Q: The target is TsaE, a tRNA threonylcarbamoyladenosine biosynthesis protein from Acetobacteraceae: MQIRLDDQLATETLAALIADRCAPGDCLALSGGLGAGKSTFARAFLRHLAQDRQMEVPSPSFALVQPYETPKGAVHHYDLWRLDGPDALYELAWDEACEGIMLVEWPERAGDLLPEGALHLTFAPGDGEDSRVVDLTGWPEKRLTGLHP

The starting binder is an antibody Fv, numbered sequentially along each chain: VH: EVQLQESGPSLVKPSQTLSLTCSVTGDSVTSKPWSWIRKFPGNKLEYMGYISRTGKTRYHPSLKSRISITRDTSKNQHYLQLSSVTTEDTATYYCANVRLEYWGEGTLVTVSA VL: DIVLTQSPATLSVTPGDSVSLSCRASQSVGNSLHWYQQKSHESPRLLIKYATKLLSGIPSRFSGSGSGTDFTLSINSVETEDFGMYFCQQAQKFPRTFGGGTKLEIK

This is the structural model for those sequences.
């Protein structure tokens, strides 16, 4: 499923729509190059789940993981760019994170520890400066119904 | 300093259940995932499986019907059970953390009639 | 399962020689390959993590190289305490698997 996002607000709206469909045990795997919209999506997703539009969402690029408490339970935001290998996840609360909601950047670094039912979001530049295209795979189409405006 | 020590019988009869204990000192049994490894005669090593920090297990596919890894937090121990053993299960058994950085001393278990 | 093939099976050397031990994976393991030493009557000892990262306390004569499917453990100027078994182990895909080992022995 491919979705066109004309601007930053469209990216944030998609994040909120997906957040409404998430439950404990779900994993979102975010792919795409630098500046592809992953950070905008992640911030909006976490703020929506936490019901706090002003919440600080620091980058986990050095710590590799940032935990959050939300009305839907624990949420863990991972950036795995600097991960040494999949087995290093055992030092980063991965077992606990898999029981809640996970948001994972650079998911290929997790190897086979990435949940098989993860929703994969692949971001790419669109036609305009702030536009993006996102490709969604990994969830059955019935879970993706209504994600378009 | 983390220390691991295996204990249990050195001789088990075929068709019985092999039961081993790993005692953990210098760390909590719930602070890390823990694993079992065995070394067969002829120096072949096999990763048997692990128990996660939350108590979930993952087992080598060839052992999945016969293996159980459990833990007891009050005793700070984790356990291996391997059912329906044969002479092919004769090996030195080691406990370790899941990343295989800390190993117990190992215990030789012989399966013989 | 990912098969790791170590060669040679046995390497006979004189102390002071420099040696290389090979580990080949049946499919790519990235850099998630680790090297262990096991001496007689001892437990395995981790030497190198992630193909190239020497653990603290391991002598600098040990080094690792490679990625993907082909890996090498090198020992510059073998010392008498280095004799024993050497195993590679991959952690990219479950089940974790080990190579068959290389025995380093005195000539």

Where do they meet?

A: On an acidic, largely helical patch of the target. The heavy chain faces Tyr90, Glu91, Asp95, Glu96 and Glu99, the light chain covers Asp84 to Asp87, and both reach Asp112. All structures and outcomes here are computed, with nothing measured in a lab.

Q: Light Tyr50, in CDR-L2, lies against target Asp84, Gly85 and Asp87 and hydrogen-bonds to Asp87. Is Y50N predicted to make the binder less effective?

A: Yes, less effective. Asparagine touches only Asp84. Light Arg96 gains a salt bridge to target Asp87, but light His34 and Ala91 lose hold of that residue. The shorter side chain probably cannot cover this stretch as the ring does.

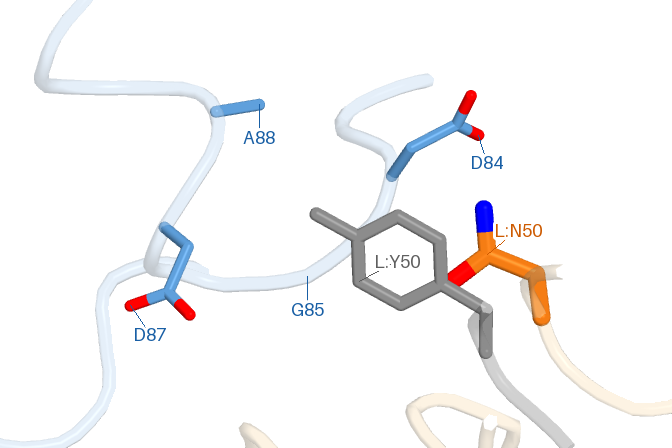
Light Y50N beside target Asp84, Gly85, Asp87 and Ala88, with the old side chain gray, the new one orange and the target's residues blue. Here and below, any dashes link polar atoms that lie close in one sampled model; only those that persist from model to model count as bonds in the text.

Q: Heavy Ser52, in CDR-H2, rests against target Asp95. Does S52Y bring stronger predicted binding than the starting design?

A: No, it weakens greatly, and the candidate cannot be placed reliably on the target. With no contacts to inspect, crowding by the large ring is only a guess.

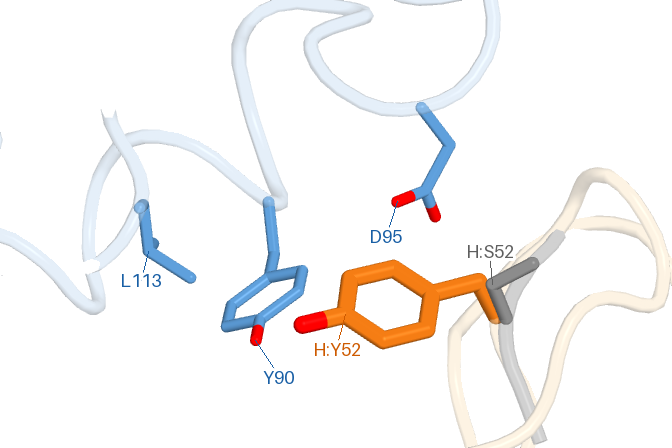
Heavy S52Y, laid onto the earlier design's pose, with target Tyr90, Asp95 and Leu113.

Q: Back at light Tyr50, over target Asp84, Gly85 and Asp87, is Y50T a predicted gain or loss?

A: Seemingly a large loss, with no dependable binding arrangement. Threonine keeps a hydroxyl but, like asparagine, lacks tyrosine's reach and broad face, which this spot appears to need.

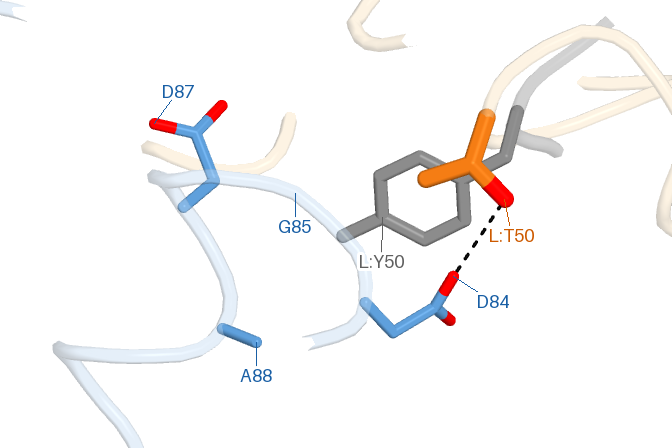
Light Y50T with target Asp84, Gly85, Asp87 and Ala88.

Q: Heavy Pro33, in CDR-H1, touches target Tyr90. Would P33Y be worth keeping?

A: Yes, predicted binding improves, making this the best design so far. The tyrosine lies against both Tyr90 and Asp95 and hydrogen-bonds to Asp95's backbone and side chain. Bridging the two apparently outweighs some losses elsewhere, including heavy Tyr50's hydrogen bond to target Tyr90.

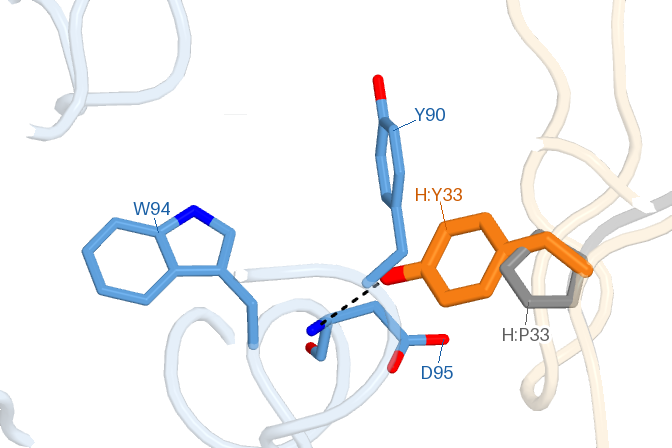
Heavy P33Y with target Tyr90, Trp94 and Asp95.

Q: Light Arg96, in CDR-L3, only grazes target Asp87 and Tyr90. Does R96H retain less predicted affinity than the best design so far?

A: No, it holds much more, and is carried forward with heavy P33Y. Histidine settles against target Tyr90. Heavy Thr54 also gains contact with target Asp95, and light Tyr50 hydrogen-bonds to the backbone of target Ala88. A compact ring probably fits beside Tyr90 better than a long, charged side chain with no firm partner.

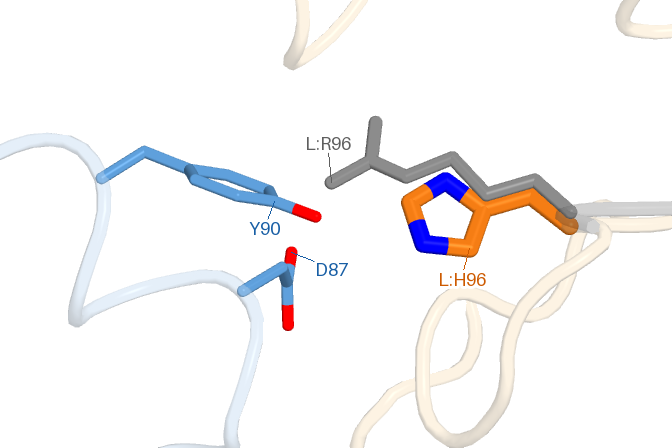
Light R96H with target Asp87 and Tyr90.

Q: Heavy Arg53, in CDR-H2, forms a salt bridge with target Glu96. Does R53K make the binder less effective?

A: No, it is predicted to be about equally effective, so arginine stays. Lysine keeps the bridge and its backbone hydrogen-bonds to target Asp95, while heavy Ser52 and Thr54 give up contacts with target Asp95 and Glu99, respectively. Either positive side chain seems to serve.

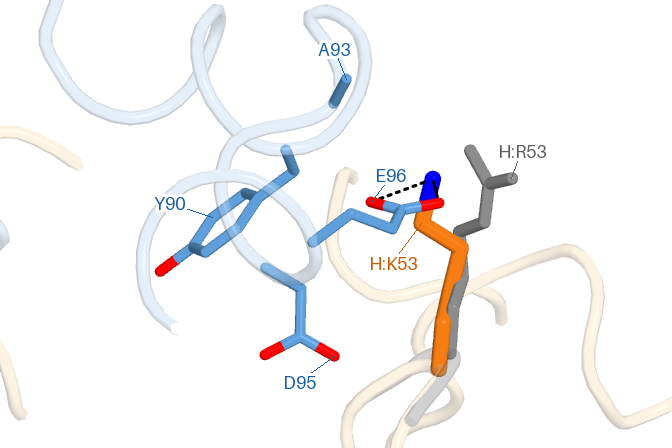
Heavy R53K with target Tyr90, Ala93, Asp95 and Glu96.

Q: Heavy Arg99, in CDR-H3, leans on target Glu91 and forms a salt bridge with it. Does R99N bring stronger binding?

A: Yes, stronger binding is predicted, and the mutation joins the best design so far. Asparagine gives up the bridge and hydrogen-bonds to the backbone of target Asp87. Heavy Arg53 gains a salt bridge and a backbone hydrogen bond to target Asp95, though heavy Thr54 loses a hydrogen bond there. The shorter side chain may let the whole interface seat better.

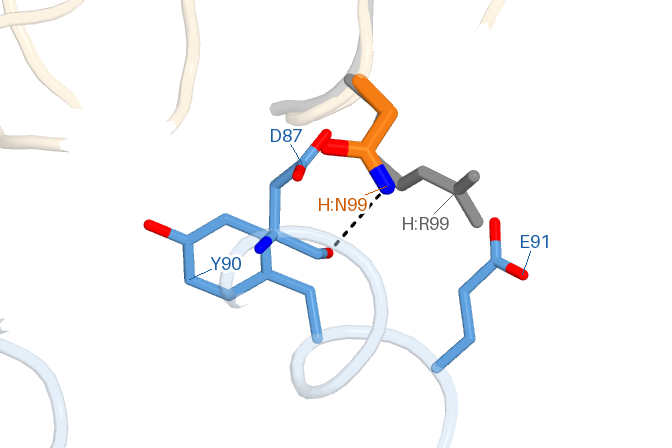
Heavy R99N with target Asp87, Tyr90 and Glu91.

Q: Heavy Thr54, in CDR-H2, touches target Asp95, Glu96 and Glu99, hydrogen-bonding to Glu99 and, through its own backbone, to Asp95. Is T54N a gain or a loss?

A: Seemingly neither; the prediction is a wash, and threonine stays. Asparagine keeps both bonds and adds one to Asp95's backbone, but no longer presses against the glutamates. Those changes may cancel.

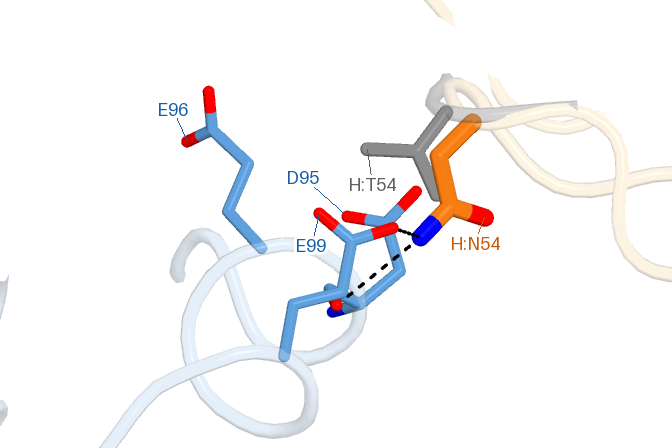
Heavy T54N with target Asp95, Glu96 and Glu99.

Q: Light Lys53, in CDR-L2, makes a salt bridge with target Asp84. Would K53G be worth adopting?

A: Not especially; predicted binding barely changes, so lysine remains. Glycine makes no lasting contact with the target. The bridge evidently adds little, perhaps because water competes for charges at the rim of an interface.

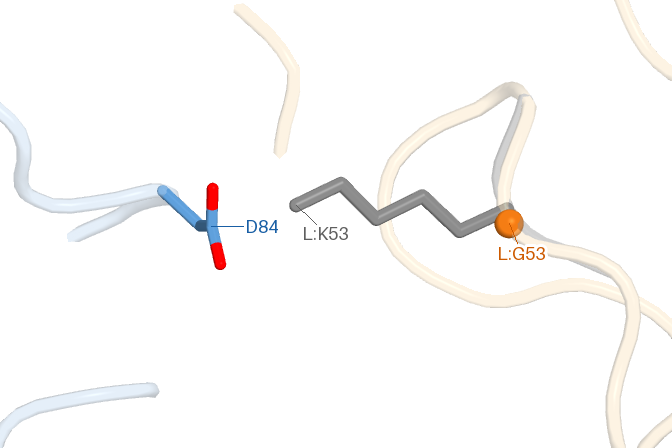
Light K53G with target Asp84.

Q: Heavy Tyr50, in CDR-H2, sits against target Tyr90 and hydrogen-bonds to it. Does Y50G retain less affinity?

A: Yes, far less in the prediction, so it is dropped. Glycine has no stable contact, light His96 comes away from target Tyr90, and heavy Arg53 loses its bridge to target Asp95. Heavy Asn99 shifts its hydrogen bond from target Asp87 to Glu91. Removing the ring likely leaves a hollow that unsettles the contacts around it.

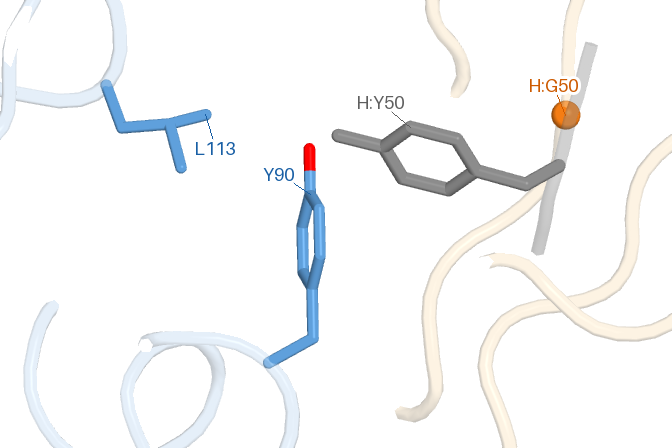
Heavy Y50G with target Tyr90 and Leu113.

Q: Returning to light Lys53 and its bridge to target Asp84, does K53Y make the binder less effective?

A: No, about equally effective as modelled, and lysine again stays. Tyrosine finds no steady partner on the target. With both glycine and a large ring tolerated, this position seems to carry little.

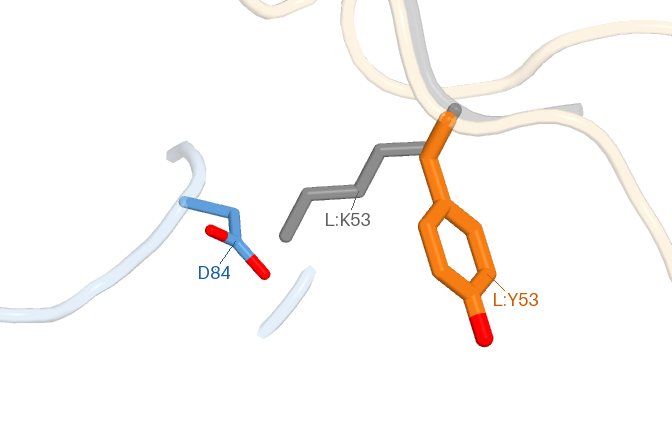
Light K53Y with target Asp84.

Q: Heavy Arg58, in CDR-H2, forms a salt bridge with target Asp112. Does R58W bring stronger binding?

A: No, predicted binding weakens, so arginine is kept. Tryptophan makes no sustained contact, and light Phe94's backbone also loses its hydrogen bond to Asp112. New contacts with target Asp95 and Ala88 do not compensate. Arginine probably anchors this loop of the target, which a neutral ring cannot do in the same way.

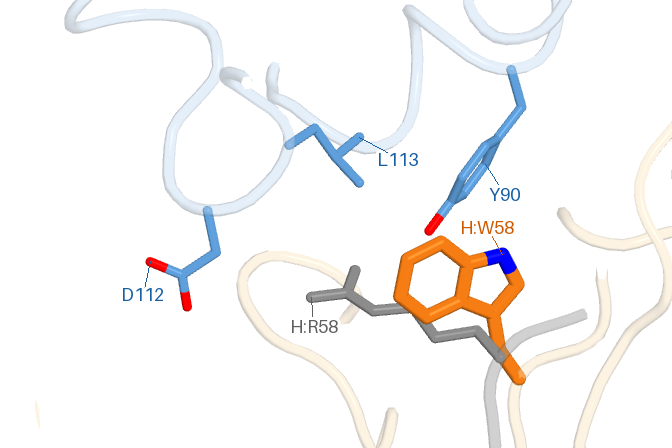
Heavy R58W with target Tyr90, Asp112 and Leu113.

Q: Heavy Tyr33 now lies against target Tyr90 and Asp95 and hydrogen-bonds to Asp95's backbone. Is Y33M a gain or a loss?

A: The prediction is roughly even, and tyrosine stays. Methionine touches both residues without the hydrogen bond. Heavy Ser52 and Thr54 lose bonds to target Asp95, while light Tyr50 gains contact with target Ala88. Since methionine matches tyrosine, which beats proline, filling the space seems to matter more than the hydroxyl.

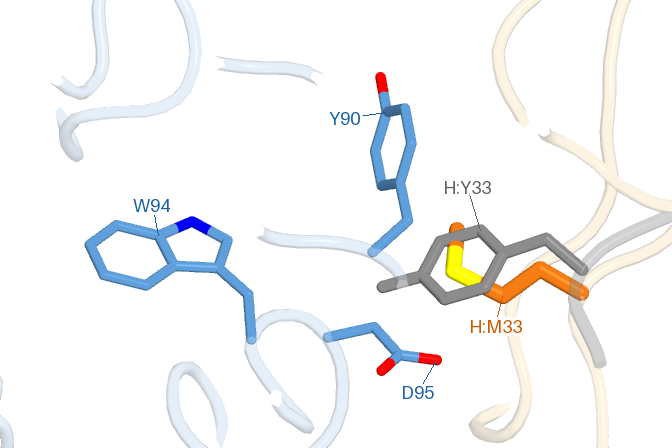
Heavy Y33M with target Tyr90, Trp94 and Asp95.

Q: Heavy Ser52 now hydrogen-bonds to target Asp95 as well as touching it. Would S52Y be worth keeping in this setting?

A: No, predicted binding declines, though less steeply than before. Tyrosine still touches Asp95 but loses the hydrogen bond, and heavy Thr54 comes away from target Glu96. Both attempts suggest that the ring is too bulky here.

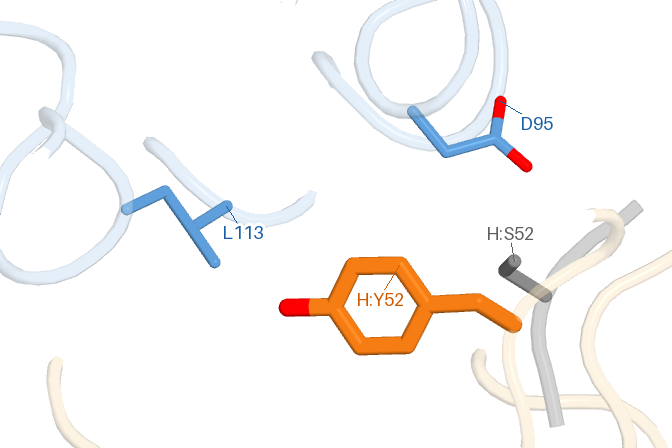
Heavy S52Y with target Asp95 and Leu113.

Q: Which design comes out best overall?

A: The one combining heavy P33Y, light R96H and heavy R99N. It is predicted to bind far better than the start, with a confidently modelled interface.

Its sequence is: VH: EVQLQESGPSLVKPSQTLSLTCSVTGDSVTSKYWSWIRKFPGNKLEYMGYISRTGKTRYHPSLKSRISITRDTSKNQHYLQLSSVTTEDTATYYCANVNLEYWGEGTLVTVSA VL: DIVLTQSPATLSVTPGDSVSLSCRASQSVGNSLHWYQQKSHESPRLLIKYATKLLSGIPSRFSGSGSGTDFTLSINSVETEDFGMYFCQQAQKFPHTFGGGTKLEIK

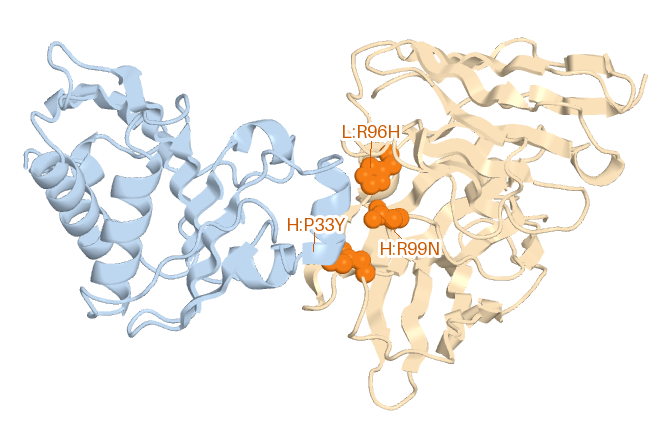
The whole final complex, with the target pale blue, the binder pale orange and the side chains that differ from the start as orange spheres.

Q: What does this target want from a binder?

A: The predictions favor close packing around target Tyr90: tyrosine at heavy 50, histidine at light 96, and tyrosine or methionine at heavy 33, reaching across to target Asp95. Around target Asp87, they favor tyrosine at light 50 and asparagine at heavy 99. Along the helix bearing target Asp95 to Glu99, they favor a small serine at heavy 52, and accept arginine or lysine at heavy 53 and threonine or asparagine at heavy 54.

Although the site is acidic, positive charge pays only in places. Arginine at heavy 58 appears valuable against target Asp112, lysine at light 53 is dispensable, and the arginines at light 96 and heavy 99 are better replaced. The predictions argue against shrinking either chain's Tyr50 or putting a large ring at heavy 52 or 58.